A proline in a Cys-Pro-Leu-Cys motif marks the binding site on this target, a thioredoxin domain-containing protein from Pedobacter.

Target sequence: MFRIFTYLLLINLSIYGAKAQSKISVQKLQKIPLKALNGKTDHIMAGKATAFIFLSPECPLCQNYVAELNALKLKYPNVEILGLIPGNAYKLKEISAFKDEYKVGFPLLVDDLKLLTSALNATTTPEVILIDKEGTLKYRGLIDNWAESLGVKRKVITSHYLNDALANLTTPNYPVKITKPVGCLINDK

The starting design is a helical minibinder of 64 residues: NEEEKEEVRKSYEQMKKSKEKTKKKYEEKVKNGTATEADKQRWEQYKKIAAAMFKEIEDWLKEN

A model of the two together, with the target as the first chain:
Amino acid sequence: MFRIFTYLLLINLSIYGAKAQSKISVQKLQKIPLKALNGKTDHIMAGKATAFIFLSPECPLCQNYVAELNALKLKYPNVEILGLIPGNAYKLKEISAFKDEYKVGFPLLVDDLKLLTSALNATTTPEVILIDKEGTLKYRGLIDNWAESLGVKRKVITSHYLNDALANLTTPNYPVKITKPVGCLINDK
Amino acid sequence: NEEEKEEVRKSYEQMKKSKEKTKKKYEEKVKNGTATEADKQRWEQYKKIAAAMFKEIEDWLKEN
């Protein structure tokens, strides 16, 4: 309870507290060049709510979450689920091999210059940033609470953070939740 | 149930293969003198996270 209240207070008092500070310029994001797995330049699309999922092919948590992300893509077909590989640590063929091995069912783009990573303030793989089609932040952090405490014996997922945010994209006054991502740090920051 | 247990076992085997591949890739960079501090940090984080995940899965398989 205190941490939830603190997060709402920080949103109102911090660099992203006001409604204007919680809105991301989709136009600015669309200008950021990304690399498709075929080597061509690509960009994010406008006109849909987008879940940006920061991933690394060699992060064991990322590998484990692919099936859940595939299921969410099928459950919410009107939302863009977009996987982002930050930096240049992996060749395109290595990322393609990851896609094939784990049966990634959503687009993967490479943010080789980390421009989108920086624009969204991502620090971790996996990490979610969900915006609506107007660029309003709807959720940030973990996919679910399975990864919240590594090394703690827990097989029951009791908080479905990303799914709950997706289910409530159009719910008026739904609280914007922010959770602390756990995983592999996006290095060279 | 048995279908769930089989899926967990398959995931466990895939994670073991991924760990060995990642280990070999890092060791090759060390051998060739191309491993960066960032590579070392990624491998250390990988090991820590993977160990916790392996333990959870192993405990689940013993109990079920």
């Amino acid at each position: 309870m205190f941490r939830i209240f603190t997060y709402l207070l920080l949103i109102n008092l911090s660099i992203y507290g006001a409604k204007a500070q919680s809105k991301i310029s989709v136009q600015k994001l669309q200008k950021i060049p990304l690399k498709a797995l075929n080597g061509k330049t690509d960009h994010i699309m406008a006109g849909k709510a987008t879940a940006f999922i920061f991933l690394s092919p060699e992060c064991p948590l990322c590998q484990n979450y692919v099936a859940e992300l595939n299921a969410l893509k099928l459950k919410y077909p009107n939302v863009e689920i977009l996987g982002l590989i930050p930096g240049n640590a992996y060749k395109l063929k290595e990322i393609s091999a990851f896609k094939d091995e784990y049966k990634v069912g959503f687009p993967l783009l490479v943010d080789d210059l980390k421009l989108l990573t920086s624009a969204l303030n991502a620090t971790t793989t996996p990490e979610v940033i969900l915006i609506d089609k107007e660029g309003t932040l709807k959720y940030r952090g973990l996919i679910d609470n399975w990864a919240e405490s590594l090394g703690v014996k827990r097989k029951v997922i009791t908080s479905h953070y990303l799914n709950d945010a997706l289910a409530n994209l159009t719910t008026p006054n739904y609280p914007v939740k922010i959770t602390k991502p756990v995983g592999c740090l996006i290095n060279d920051k | 149930n048995e279908e769930e247990k089989e899926e967990v076992r398959k995931s466990y085997e895939q994670m073991k293969k991924s760990k060995e591949k990642t280990k070999k890739k890092y060791e090759e960079k060390v051998k060739n003198g191309t491993a960066t501090e960032a590579d070392k940090q990624r491998w250390e984080q990988y090991k820590k996270i993977a160990a916790a995940m392996f333990k959870e899965i192993e405990d689940w398989l013993k109990e079920n």

All structures and binding effects here are predicted by computer, and none is measured in a laboratory. Each trial edits the binder and is compared with the reference, the best design so far.

What comes of valine in place of Ala52, a second-helix residue resting on the target's Leu150?

Result: Predicted affinity hardly moves, and alanine stays. Valine meets the same leucine, so its extra bulk seems to add little.

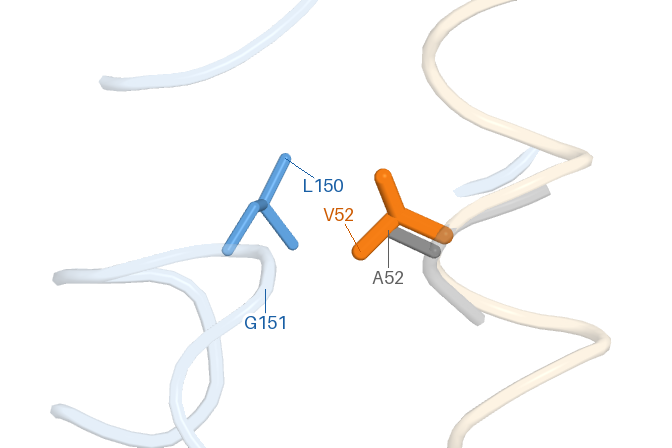
Valine in place of Ala52 near target Leu150 and Gly151, with the old side chain gray, the new one orange and target residues blue. Throughout, dashed lines are the polar contacts of just the one model drawn; the description keeps to bonds found in a majority of the models.

What about serine in place of Ala38, which lies against target Asn187, with valine in place of Arg42, which grazes target Ala89, Tyr90 and Asn187?

Result: Computed binding goes down, and neither edit is kept. Serine hydrogen-bonds to Asn187, while valine finds no lasting partner. This trial alone cannot separate their effects.

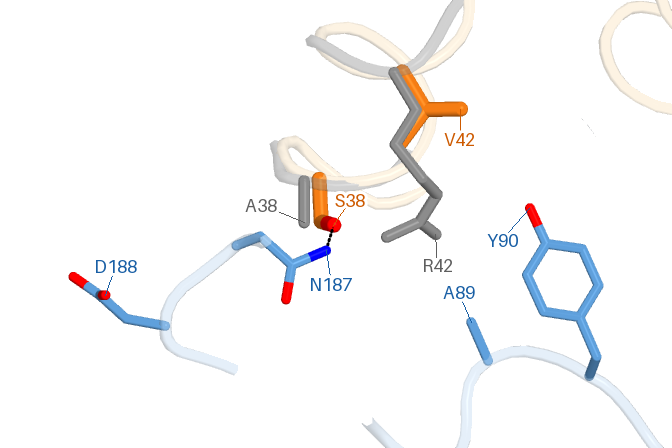
Serine in place of Ala38 and valine in place of Arg42, near target Ala89, Tyr90 and Asn187.

Binder Gln45 touches target Cys184 and Leu185 and hydrogen-bonds to the latter's backbone. How does methionine in place of Gln45 fare?

Result: The variant is expected to be a weaker binder and is dropped. Methionine retains only the Cys184 contact, and the missing hydrogen bond is the likely cost.

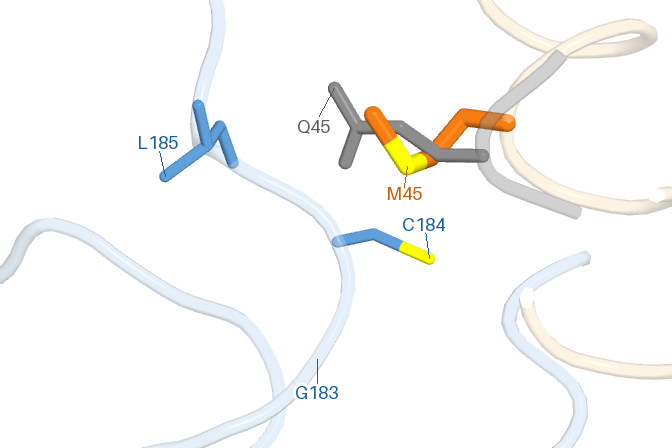
Methionine in place of Gln45, beside target Cys184 and Leu185.

What follows from proline in place of Ala50, which brushes target Pro60, and glutamine in place of Glu63, which forms a salt bridge with target Lys153?

Result: Predicted affinity decreases sharply, so both are discarded. No reliable bound arrangement emerges. Proline may distort the helix here, but the lost charge could also matter.

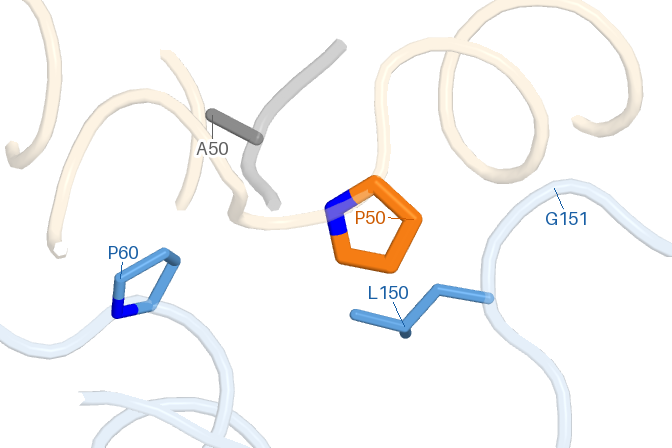
Proline in place of Ala50, overlaid on the reference's pose near target Pro60, Leu150 and Gly151.

On the binder's first helix, Met15 has no stable contact with the target. What does leucine in place of Met15 do?

Result: Computed binding goes up, and this becomes the reference. Leucine only skims target Pro60. Binder Ser18 shifts its hydrogen bond from target Tyr102 to Gln63, and binder Glu56 loses its bond to target Trp146. These contacts do not clearly explain the gain.

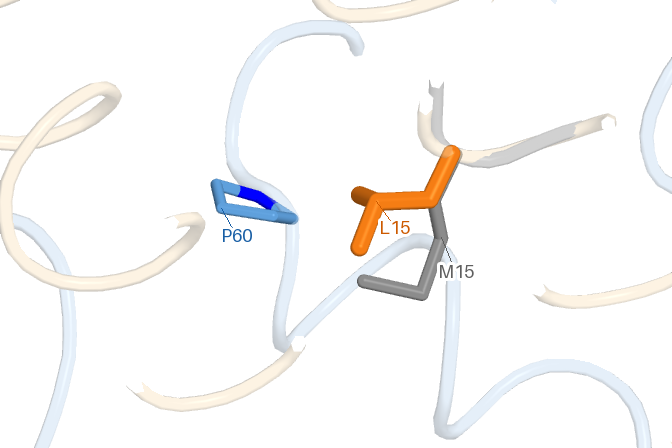
Leucine in place of Met15, near target Pro60.

What happens with tyrosine in place of Lys25, a first-helix residue salt-bridged to target Glu58 and Glu94?

Result: The design is far less likely to bind, by the model, and lysine stays. The complex becomes uncertain, probably because a neutral ring cannot replace a positive charge beside these acidic residues.

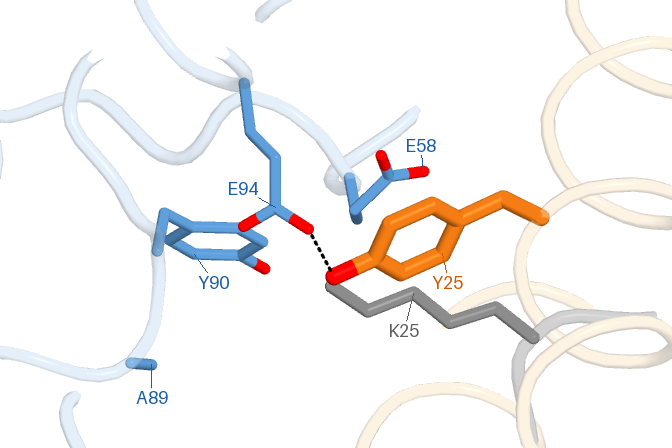
Tyrosine in place of Lys25, with target Glu58, Tyr90 and Glu94.

Binder Ala38 touches target Asn187 and hydrogen-bonds to it through its own backbone. What about serine in place of Ala38 alone?

Result: Computed binding is about level, and the edit is not kept. Serine makes no persistent contact. This suggests that replacing Arg42 caused the earlier pair's decline, although the reference has since changed.

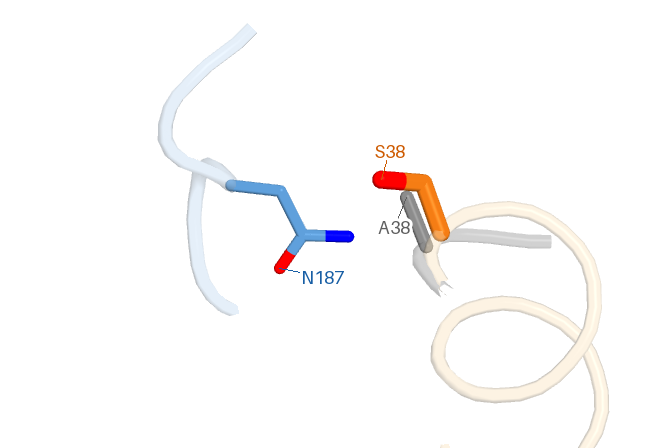
Serine in place of Ala38, beside target Asn187.

How does the design respond to glycine in place of Ala50, at the fringe of target Pro60?

Result: Predicted affinity increases, and glycine joins Leu15 in the reference. Its own contact remains marginal, but binder Leu15 now settles against target Gln63, Asn64 and Tyr102, while Ser18 loses its bond to Gln63. The helices may be seating differently.

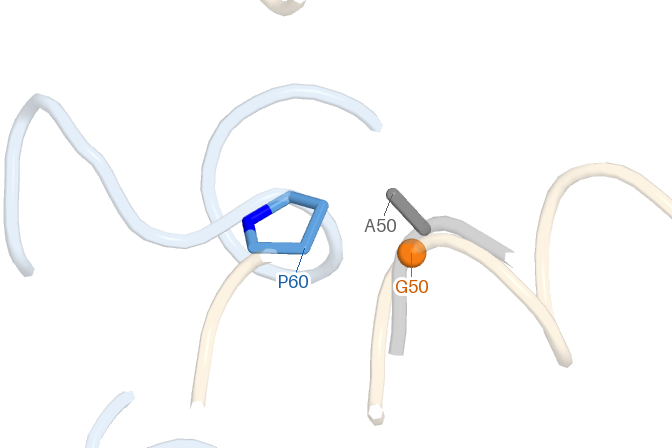
Glycine in place of Ala50, near target Pro60.

What is the effect of proline in place of Ala52, which still rests on target Leu150?

Result: Predicted affinity is essentially unchanged, and the reference stands. Proline keeps that contact and binder Met53 also reaches Leu150, perhaps offsetting lost interactions with target Gln63 and Arg154.

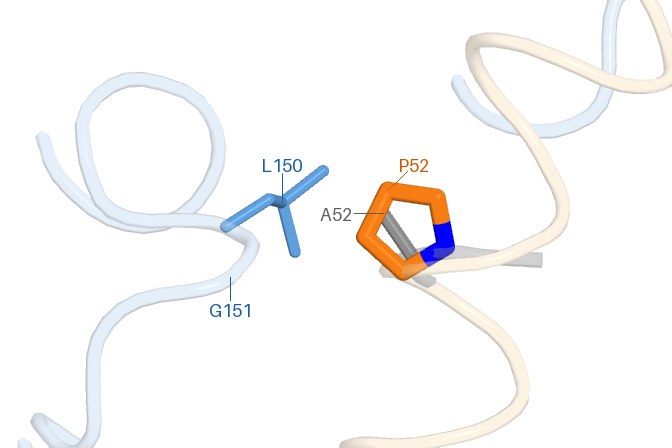
Proline in place of Ala52, beside target Leu150 and Gly151.

What about asparagine in place of Gln45, which reaches target Cys184 and the backbone of Leu185?

Result: Computed binding goes down steeply, so glutamine remains. Asparagine holds no steady contact. It carries the same amide on a chain one carbon shorter, which suggests that reach matters as well as chemistry.

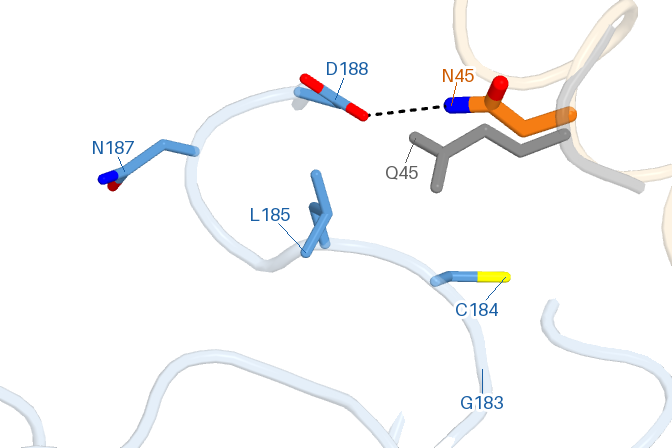
Asparagine in place of Gln45, near target Cys184, Leu185 and Asn187.

Binder Tyr46 covers target Glu58, Cys59 and Pro60 and hydrogen-bonds to Gln63. What comes of glutamine in place of Tyr46?

Result: A much weaker binder is expected, and the edit is dropped. The model cannot place it with confidence. A flexible polar chain probably substitutes poorly for the ring's broad packing surface.

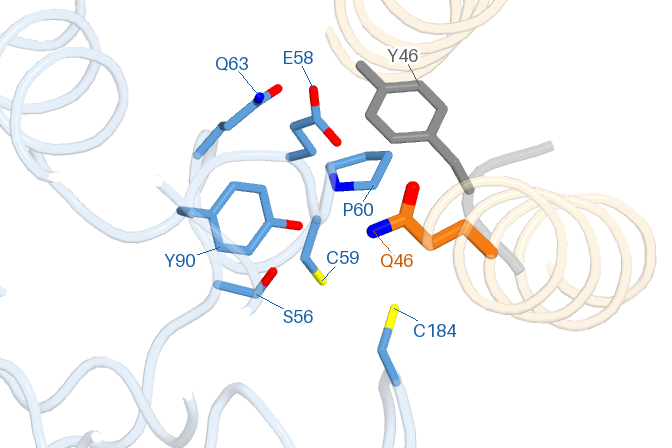
Glutamine in place of Tyr46, with target Glu58, Cys59, Pro60 and Gln63.

On that same patch, what about isoleucine in place of Tyr46, together with tryptophan in place of Gly50, which just reaches target Pro60?

Result: The pair is about as likely to bind, by the model, and is not adopted. Isoleucine contacts target Glu58 and Pro60, tryptophan leans on Pro60, and binder Tyr26 gains a hydrogen bond to Glu58. Together these may compensate for the lost ring.

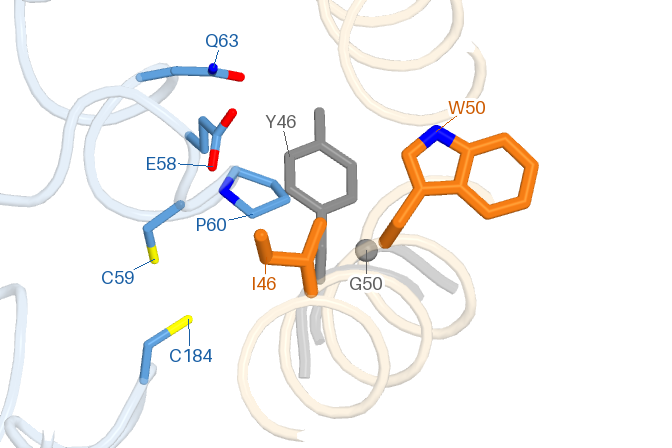
Isoleucine in place of Tyr46 and tryptophan in place of Gly50, around target Glu58, Cys59 and Pro60.

Binder Ser18 hydrogen-bonds to target Glu101 and Tyr102, and binder Lys21 pairs with Glu101's charge. What happens with histidine in place of both Ser18 and Lys21?

Result: Predicted affinity decreases greatly, and both original residues stay. No convincing complex forms. Crowding at position 18, loss of charge at 21, or both could be responsible.

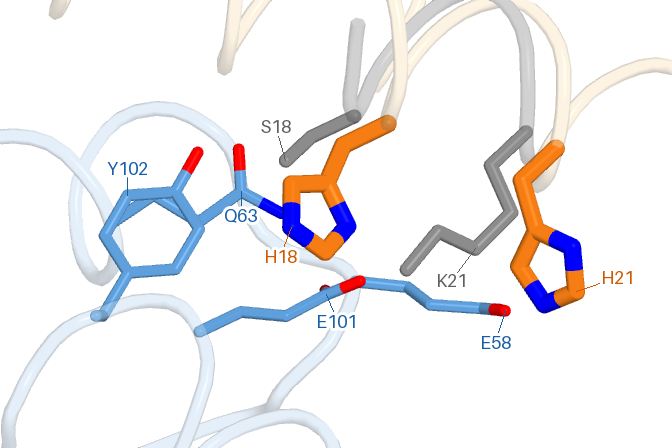
Histidine in place of Ser18 and of Lys21, near target Glu101 and Tyr102.

How does glutamine in place of Met53 fare, where methionine nestles among target Pro60, Leu61, Asn64 and Trp146?

Result: Computed binding goes far down, and methionine is retained. Glutamine keeps only Pro60 and Trp146, and binder Leu15 loses target Asn64 and Tyr102. A polar amide seems ill suited to this largely hydrophobic pocket.

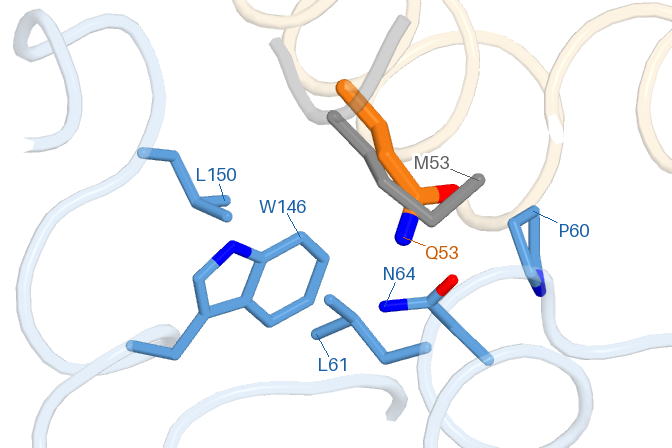
Glutamine in place of Met53, among target Pro60, Leu61, Asn64 and Trp146.

With Leu15 and Gly50 now in the binder, what does methionine in place of Gln45 do, where glutamine still engages target Cys184 and Leu185?

Result: This version is much less likely to bind, by the model, and is set aside. Its position on the target is unresolved. Methionine's inability to make the amide's hydrogen bond is again a plausible cause.

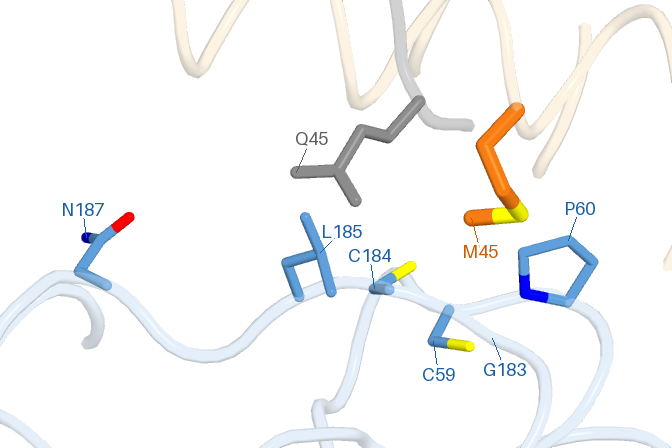
Methionine in place of Gln45, with target Cys59, Pro60, Cys184 and Leu185.

What follows from tyrosine in place of Lys21, the partner of target Glu101, plus histidine in place of Ile49, which sits on target Pro60, Leu61 and Gly183?

Result: The design is expected to be a far weaker binder, and neither edit survives. It finds no dependable fit. Losing the salt bridge or putting a polar ring on a nonpolar patch could each explain this.

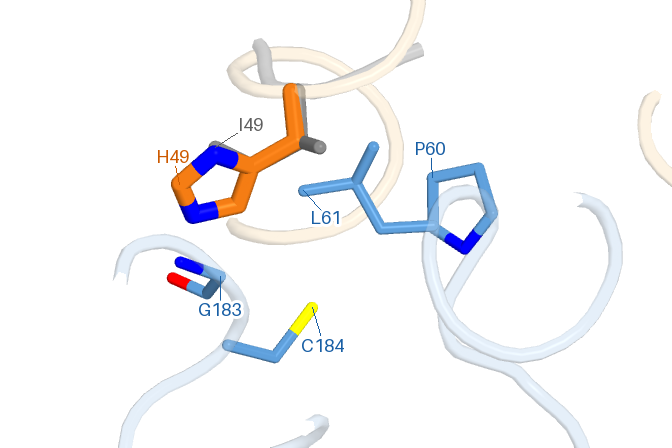
Histidine in place of Ile49, overlaid on the reference's pose near target Pro60, Leu61 and Gly183.

What about histidine in place of Lys19, which lacks a steady target contact, with methionine in place of Glu56, which lies against target Trp146, Leu150 and Arg154?

Result: Predicted affinity increases, and both edits enter the reference. Methionine contacts target Trp146, Ser149 and Leu150, while histidine grazes Pro60. Binder Tyr26 and Tyr46 gain hydrogen bonds to target Glu58 and Ser56 respectively, though binder Lys21 loses its salt bridge. A nonpolar chain plausibly suits the tryptophan and leucine better, but neither edit is tested alone.

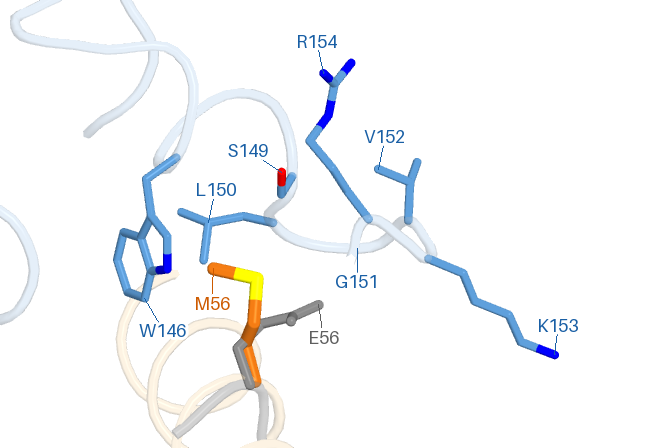
Methionine in place of Glu56, near target Trp146, Ser149, Leu150 and Arg154.

What is the effect of leucine in place of Gln41, a second-helix residue hydrogen-bonded to target Asn187?

Result: Computed binding holds roughly steady, and glutamine stays. Leucine makes no lasting contact, so that hydrogen bond appears to contribute little.

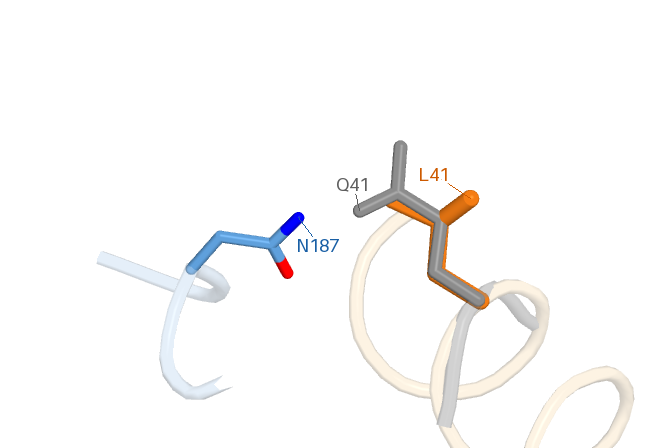
Leucine in place of Gln41, beside target Asn187.

The best design overall carries Leu15, His19, Gly50 and Met56, and is expected to be a much stronger binder than the start: NEEEKEEVRKSYEQLKKSHEKTKKKYEEKVKNGTATEADKQRWEQYKKIGAAMFKMIEDWLKEN

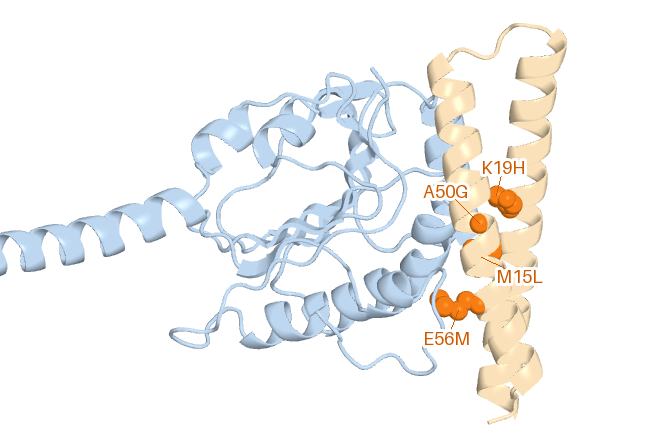
The final complex, with the target pale blue, the binder pale orange and side chains that differ from the start as orange spheres.

What does this target want from a binder?

The predictions favor a hydrophobic second-helix face over target Pro60, Leu61 and Trp146, built from binder Tyr46, Met53 and probably Ile49 and Met56. Beside it, position 45 does best with glutamine, whose amide reaches the backbone of target Leu185. On the first helix, they favor a positive charge at 25 facing target Glu58 and Glu94, leucine at 15, and perhaps a small hydrogen-bonding residue at 18. Binder Arg42, salt-bridged to target Asp188 in the final complex, seems worth keeping. Glycine is preferred to alanine at 50, while 38, 41 and 52 tolerate the edits tried.

The predictions argue against a polar amide at 46 or 53, a shorter or nonpolar chain at 45, and a neutral ring at 25. Proline at 50, histidine at 18 or 49, and rings at 21 are also suspect, though only on the evidence of paired edits.